# Antibody Fv design against an ATP synthase epsilon chain

Target, the ATP synthase epsilon chain from Alteromonadaceae: MNLDILLPNKVFAKHKNVLRVIVETLEGSYGILPNRRDCTAALAPGILTYEIESGKEIYIAIDQGIVVKKGNDVLVSVRQAIQGIGLSQLREAIKAEFLTLDEKQQEIRFAMDKLESSFLQRLTEFSTGAR

Starting Fv, heavy chain (HC) and light chain (LC): VH: EVQLVESGGGLVQPGRSLRLSCAASGFTFDVIADHWVRQAPGKGLEWVSGISDDGSNKDYADSVKGRFTISRDNAKNSLYLQMNSLRAEDTALYYCAKDVLTDEDNYILTLYWGQGTLVTVSS VL: DIQMTQSPSSLSASVGDRVTITCRASQSIFLVLNWFQHKPGKAPKLLIYGASILQSGVPSRFSGSGSGTDFTLTISSLQPEDFATYYCQQSISFPLITFGQGTKLEIK

Predicted starting complex, target first:
Amino acid sequence: MNLDILLPNKVFAKHKNVLRVIVETLEGSYGILPNRRDCTAALAPGILTYEIESGKEIYIAIDQGIVVKKGNDVLVSVRQAIQGIGLSQLREAIKAEFLTLDEKQQEIRFAMDKLESSFLQRLTEFSTGAR
Amino acid sequence: EVQLVESGGGLVQPGRSLRLSCAASGFTFDVIADHWVRQAPGKGLEWVSGISDDGSNKDYADSVKGRFTISRDNAKNSLYLQMNSLRAEDTALYYCAKDVLTDEDNYILTLYWGQGTLVTVSS
Amino acid sequence: DIQMTQSPSSLSASVGDRVTITCRASQSIFLVLNWFQHKPGKAPKLLIYGASILQSGVPSRFSGSGSGTDFTLTISSLQPEDFATYYCQQSISFPLITFGQGTKLEIK
């Protein structure tokens, strides 16, 4: 699978040859695998985990957003993401950073509107390029 | 023990091209990215470009976008920087560096560095 | 893009002095900050990662602190081998890295 993680104003991370993606949805933890149905889900603040071919697991703290699986492509669009520090610090970051953003939801909603437009454009690009 | 050796530096005229190479030995499976970092005479460290271990995620400093291309060959354990349309301000000592992912804690560290290869761009 | 601003740009100190170098990010980078030592003719050396974690083999006189936008490197008792240029580095958006402009630590 190809994994793209997007913020309102930039590409946060990209990786090819991803074996699985685990996200936290509003309905609980959800696993995304290569040979599974296409899906769209709302993401809750939590840890995104992805596994690469070497067997390593990589952890990213993500805020609210959406995930779309279409064929072999997984597109994650979130308000904020943090990577490169330990899993315990990522969990602390979710508590500290993402709770402190609640009062700025109107500004985030404006950014999410722009992100939704960019997300739809990228999804169209993936559809025309994928198969 | 990981060792990184840069090569391909030299004296070149403005507008010309140069290709840098970085050979790695003493592999670790912890490596998740490679970087080129440069230091111009009398200046600080400047990140130039980075590439993920599978080559799928590449990024460039604004000062080199459109002119430089990073690539890697995993079969040869080599990192490359193709430098086109070179300018005097590209004169620097160019380092390659590698990021590792710590097993227990998920930290990303720019732990391994080469000794650098000198690029001089002058008329 | 995230800008990293170090202070001071240069510093003169004597052996045995306590030295403090600061780094400020233009936006929150949480704890995703590393400190490097760079001496002429040598490769940069990682000192501290995750804002405060000492890299293996680095003397305990080095310490780091801070989170969010404001970070500090401290050398508790300066040694002759500590005269170098020090850089902070952020890496919150893999594989992009940003260095501070550096702090040159010189003998007084």

Numbering runs sequentially along each chain and follows no antibody scheme. In the starting model, CDR-H2 lay against the target strand carrying Lys14, His15 and Lys16, while HC Asp30 and Asp103 formed salt bridges with target Lys56. CDR-H3 reached target Tyr59 and the Gln83–Gly86 loop. The LC touched target Lys10, Ile85 and a helical stretch including Gln89 and Glu97.

All structures were computed, and each substitution's effect was inferred from the predicted interface rather than measured.

## 1. HC Ser52Asn

HC Ser52, in CDR-H2, had no steady contact with the target. Next to the starting design, the Ser52Asn mutant was predicted to bind better. Asn52 hydrogen-bonded to the backbone of target Lys14, probably because its longer amide side chain spanned a gap that serine could not. This mutant became the working design.

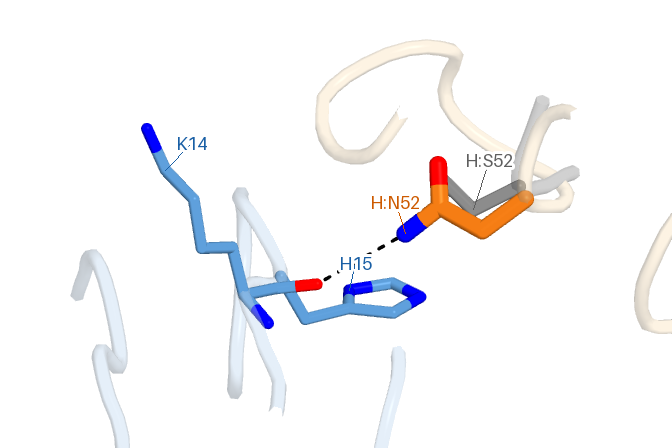
HC Ser52Asn near target Lys14 and His15, with the old side chain in gray, the new one in orange and target residues in blue. Dashes in these pictures mark polar contacts in a single prediction; some don't hold up in repeat predictions, and the text doesn't count them.

## 2. HC Asn106Gln

HC Asn106, in CDR-H3, packed against target Tyr59 and hydrogen-bonded to the backbone of target Glu57 and Tyr59. With Asn106Gln, predicted binding was essentially untouched. Glutamine lost those hydrogen bonds but still lay against Tyr59, suggesting that the packing mattered more. The working design kept asparagine.

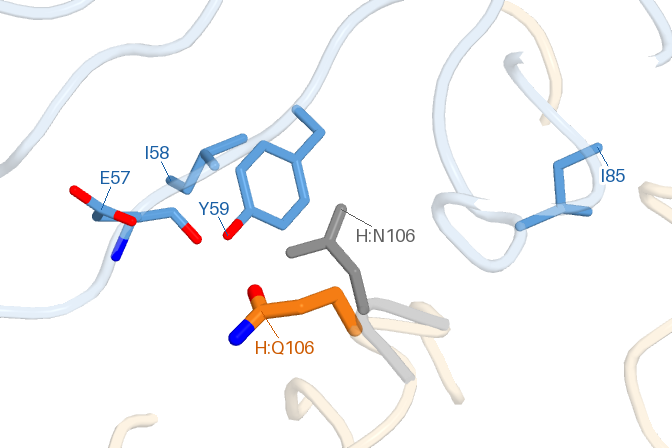
HC Asn106Gln with target Glu57, Ile58, Tyr59 and Ile85.

## 3. HC Ile108Arg and LC Phe94Tyr

HC Ile108, in CDR-H3, rested on target Gln83 and Gly84 and shared a backbone hydrogen bond with Gly84. LC Phe94, in CDR-L3, only grazed target Phe12 and Gln83. In the presence of both substitutions, modelled binding appeared unaffected.

Arg108 kept the Gly84 contacts but left Gln83, against which Tyr94 now packed. LC Val32 gained contact with target Gly84, and HC Tyr107 stopped packing on target Gln89. Gains and losses may have cancelled, and neither substitution was retained.

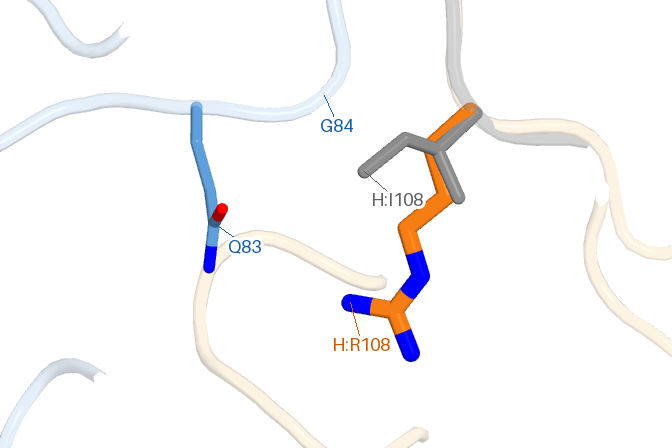
HC Ile108Arg with target Gln83 and Gly84.

## 4. HC Asp53Glu

HC Asp53, in CDR-H2, hydrogen-bonded to target His15 and packed against it. Carrying Asp53Glu, the Fv formed a predicted interaction that roughly matched the working design's. Glutamate preserved both contacts and also reached target Ile52. Either acid apparently suited His15, and the extra reach added little. Aspartate stayed.

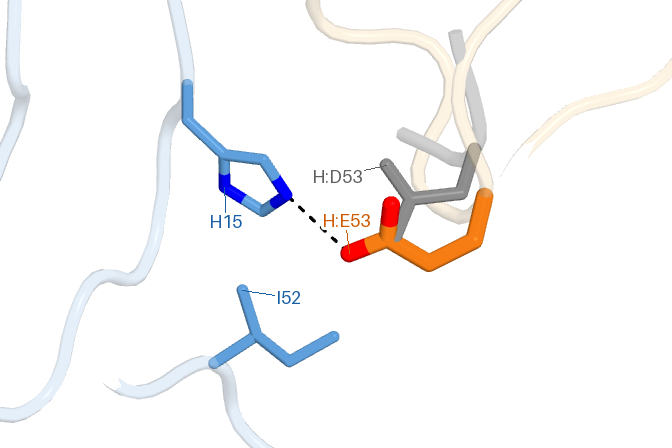
HC Asp53Glu with target His15 and Ile52.

## 5. HC Phe29Val and LC Phe30Tyr

The backbone of HC Phe29, in CDR-H1, hydrogen-bonded to target Lys56, while LC Phe30, in CDR-L1, packed on target Ile82 and Glu97. Following both substitutions, the complex showed about the same computed binding. Val29 had no steady target contact, and Tyr30 merely brushed Glu97. The lost contacts may have been peripheral, although the substitutions were not tested separately. Neither was adopted.

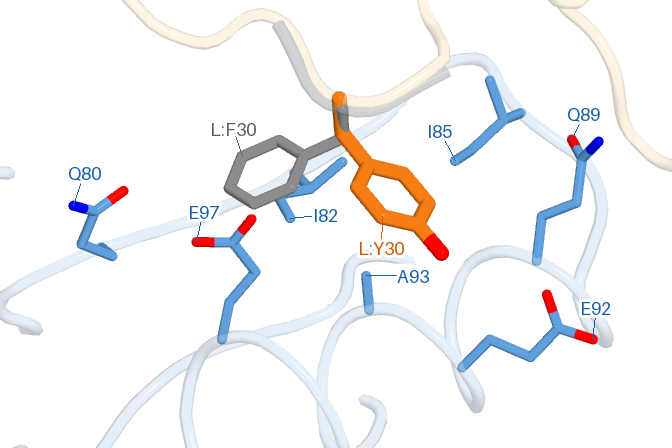
LC Phe30Tyr with target Gln80, Ile82, Ile85, Gln89, Glu92, Ala93 and Glu97.

## 6. LC Val32Pro

LC Val32, in CDR-L1, packed against target Ile85. When Val32Pro was applied, the predicted interaction weakened. Proline touched target Gly84 as well as Ile85, but neighboring LC Leu31 lost its packing on target Ile85 and Gln89, and LC Phe30 picked up target Glu92 and Ala96. Proline's constrained backbone probably repositioned the loop at Leu31's expense. Valine was kept.

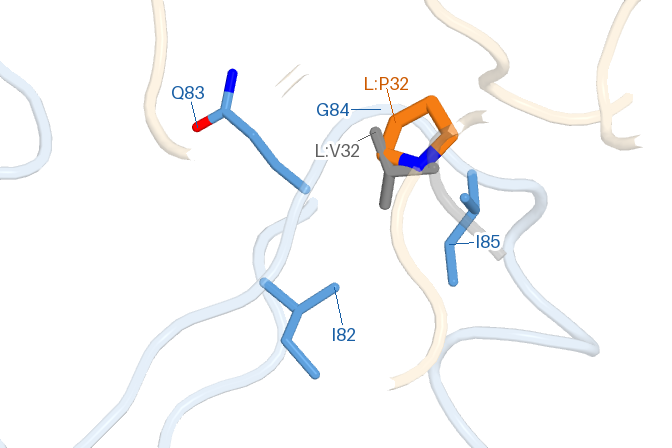
LC Val32Pro with target Ile82, Gln83, Gly84 and Ile85.

## 7. HC Tyr107Asn and LC Phe94Pro

HC Tyr107, in CDR-H3, lay across target Ile85, Gly86 and Gln89 and hydrogen-bonded to Gln89. LC Phe94 was in marginal contact with target Phe12 and Gln83. Compared with the working design, the double mutant was predicted to bind better.

Asn107 gave up Gln89, stayed against Ile85 and hydrogen-bonded to the Gly86 backbone. Pro94 packed on Gln83, while LC Ser93 traded its hydrogen bond to target Lys10 for packing and a backbone hydrogen bond at target Phe12. A closer fit of either loop could explain the gain, so neither substitution can be credited alone. Both entered the working design.

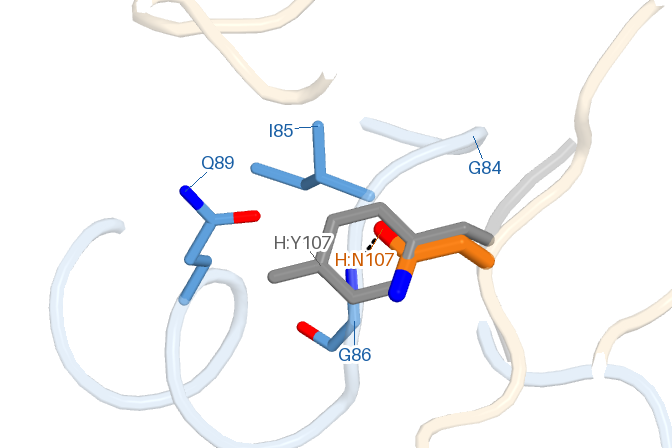
HC Tyr107Asn with target Gly84, Ile85, Gly86 and Gln89.

## 8. HC Asp54Ser and HC Asn107Lys

HC Asp54, in CDR-H2, packed on target His15 and Lys16 and hydrogen-bonded to His15 and the Lys16 backbone. HC Asn107 contacted target Ile85 and the Gly86 backbone. With both replaced, predicted binding was compromised.

Ser54 retained only its packing on Lys16, and Lys107 only that on Ile85. HC Asp53 also lost His15, although HC Asp30 gained contacts that included a salt bridge with target Lys56. Lost hydrogen bonds at either substituted position could have been responsible. The pair was dropped.

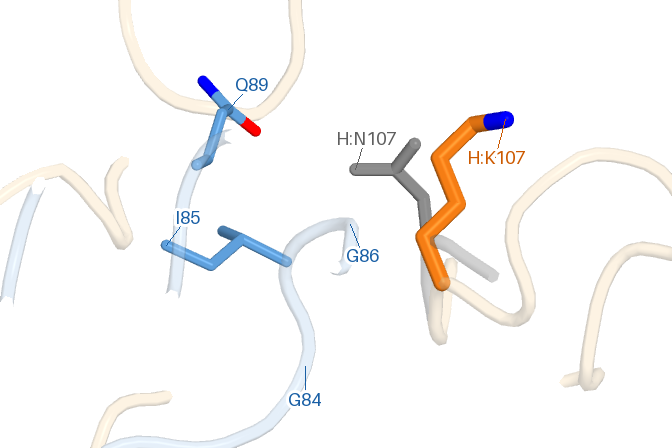
HC Asn107Lys with target Gly84, Ile85, Gly86 and Gln89.

## 9. HC Asn106Gly

In the current working design, HC Asn106 packed on target Tyr59 and hydrogen-bonded to the target Glu57 backbone. In the presence of Asn106Gly, modelled binding appeared greatly diminished.

Glycine scarcely reached target Lys56. HC Asn107 shifted onto Tyr59 and lost its bond to target Gly86, while HC Asp105 lost its backbone bond to target Leu87. Removing the side chain and adding flexibility probably let CDR-H3 slip out of position. Asn106 was retained.

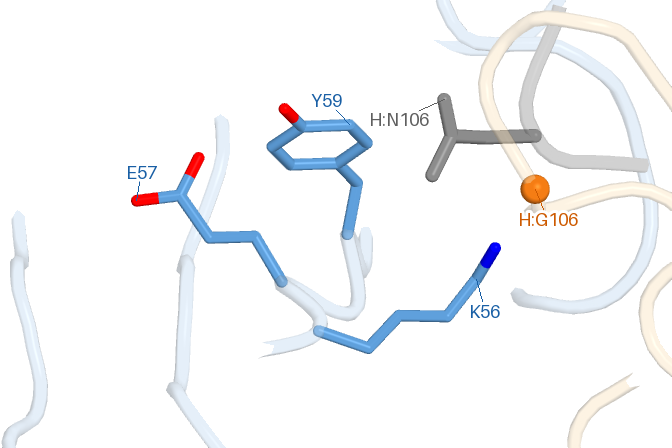
HC Asn106Gly with target Lys56, Glu57 and Tyr59.

## 10. HC Ser56Leu and HC Ile108Leu

HC Ser56, in CDR-H2, rested against target Lys16, and HC Ile108 against target Gln83 and Gly84. Carrying both leucines, the Fv formed a predicted interaction far weaker than the working design's.

Leu56 still touched Lys16, and Leu108 kept the Gly84 packing and backbone bond but lost Gln83. HC Asn57 came off target Lys14, and LC Ser93 lost its bond to the target Phe12 backbone. These modest changes did not readily explain so large a drop, nor show which leucine caused it. Both were discarded.

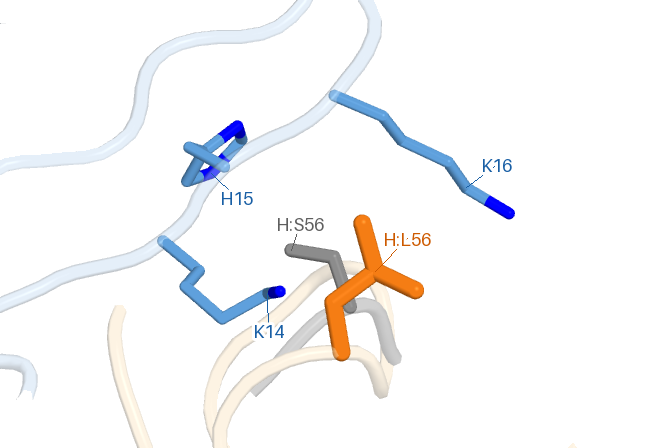
HC Ser56Leu with target Lys14, His15 and Lys16.

## 11. LC Gly50Leu

LC Gly50, in CDR-L2, hydrogen-bonded through its backbone to target Gln89. Following Gly50Leu, the complex showed severely impaired computed binding.

Leucine packed on target Ile85 and Gln89, but the hydrogen bond disappeared, as did the contact between LC Leu31 and Gln89. HC Asp105 and Asn106 also lost their bonds to the backbone of target Leu87 and Glu57, respectively. The added bulk probably wedged the target away from its earlier pose. Glycine stayed.

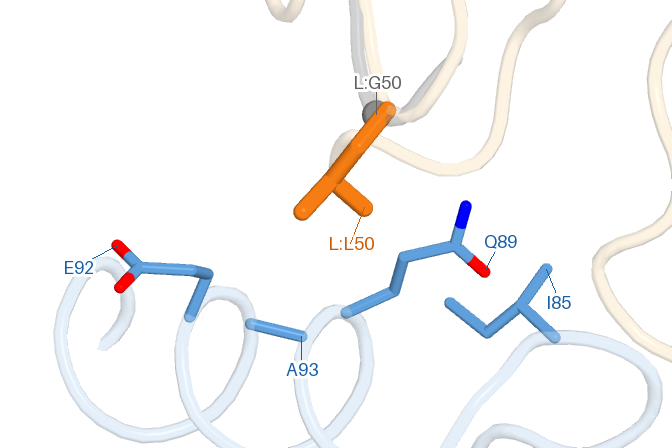
LC Gly50Leu with target Ile85, Gln89, Glu92 and Ala93, the old binder laid onto the new pose.

## 12. HC Asp54Glu

HC Asp54 engaged target His15 and Lys16 through packing and hydrogen bonds. When Asp54Glu was applied, the predicted interaction weakened.

Glutamate reproduced those contacts, but HC Asp53 lost His15, as it had in the mutant containing Ser54. HC Asn57 moved from target Lys14 to the target Phe12 backbone, and HC Ser56 met Lys14. Aspartate's length and charge together may have allowed positions 53 and 54 to share His15. The working design was unchanged.

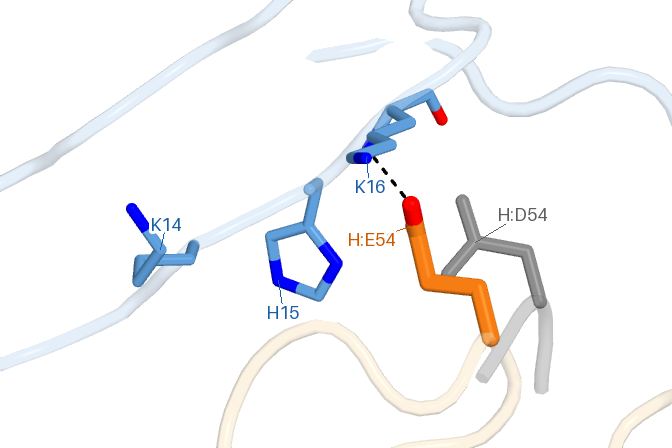
HC Asp54Glu with target Lys14, His15 and Lys16.

## 13. HC Asn106Thr

HC Asn106 lay against target Tyr59 and bonded to the target Glu57 backbone. Relative to the working design, the Asn106Thr mutant was predicted to bind far worse.

Thr106 instead made backbone hydrogen bonds with target Gly86 and Leu87. As with glycine, HC Asn107 moved from Gly86 to Tyr59 and HC Asp105 lost Leu87. HC Asp54 also lost its bond to target His15. Since glutamine had been tolerated in an earlier working design, position 106 seemed to need a side chain able to reach Tyr59 and keep the loop in register. Threonine was rejected.

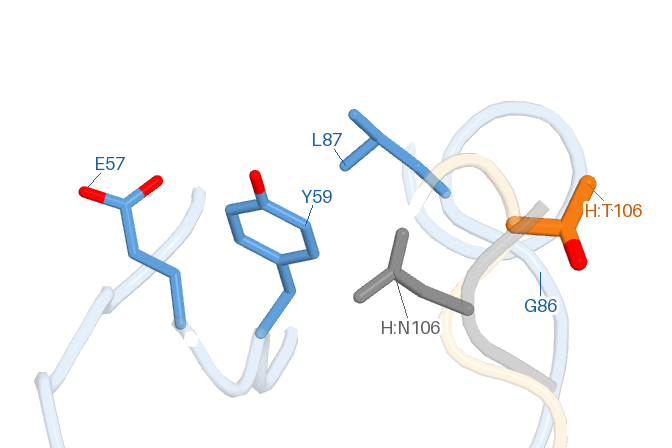
HC Asn106Thr with target Glu57, Tyr59, Gly86 and Leu87.

## 14. HC Asn57Leu

HC Asn57, in CDR-H2, packed against target Lys14. With Asn57Leu, predicted binding improved. Leucine settled on target Val11 and Ala13, and HC Ser56 took over the Lys14 contact. LC Ser93 returned from the target Phe12 backbone to a hydrogen bond with target Lys10. A nonpolar side chain probably suited this small hydrophobic patch better than an amide did. The substitution was carried forward.

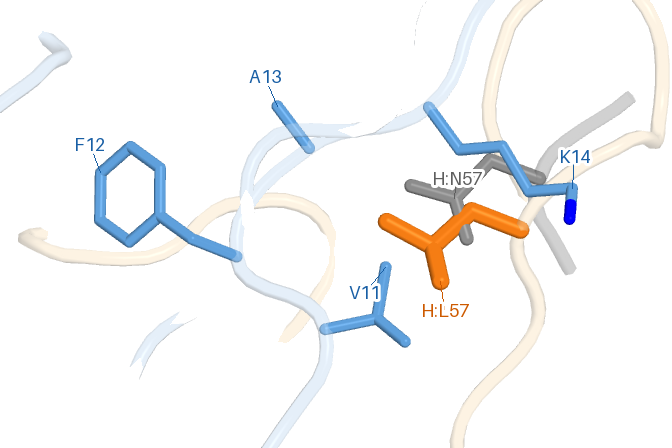
HC Asn57Leu with target Val11, Phe12, Ala13 and Lys14.

## The final design

The best design combined HC Ser52Asn, Asn57Leu and Tyr107Asn with LC Phe94Pro. It was predicted to bind far better than the starting Fv, and its interface was modelled with confidence.

Final sequence: VH: EVQLVESGGGLVQPGRSLRLSCAASGFTFDVIADHWVRQAPGKGLEWVSGINDDGSLKDYADSVKGRFTISRDNAKNSLYLQMNSLRAEDTALYYCAKDVLTDEDNNILTLYWGQGTLVTVSS VL: DIQMTQSPSSLSASVGDRVTITCRASQSIFLVLNWFQHKPGKAPKLLIYGASILQSGVPSRFSGSGSGTDFTLTISSLQPEDFATYYCQQSISPPLITFGQGTKLEIK

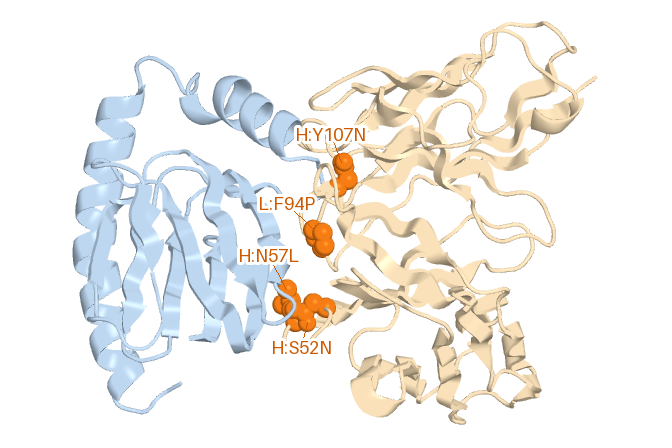
The whole final complex, with the target in pale blue, the binder in pale orange and side chains that differ from the start as orange spheres.

## What this target wants from a binder

Along the target's Val11–Lys16 strand, the predictions favored polar partners for the backbone and His15, and a hydrophobic partner for Val11 and Ala13. In CDR-H2 that meant asparagine at HC 52, either acid at 53, aspartate at 54 and leucine at 57.

In CDR-H3, they favored an amide side chain at HC 106 long enough to lie on target Tyr59. At the target's Gln83–Gly86 loop, they favored HC Asn107 together with LC Pro94, with HC Ile108 bonded to the Gly84 backbone. LC Gly50 appeared to leave the room needed beside target Gln89, while LC Leu31 and Val32 supplied nonpolar packing on Gln89 and Ile85.

The predictions argued against bulk at LC 50, proline at LC 32, glycine or threonine at HC 106 and glutamate at HC 54. They also disfavored HC Ser54 with Lys107, and HC Leu56 with Leu108, each tested only as a pair. New contacts tended not to help when they displaced those of neighboring residues.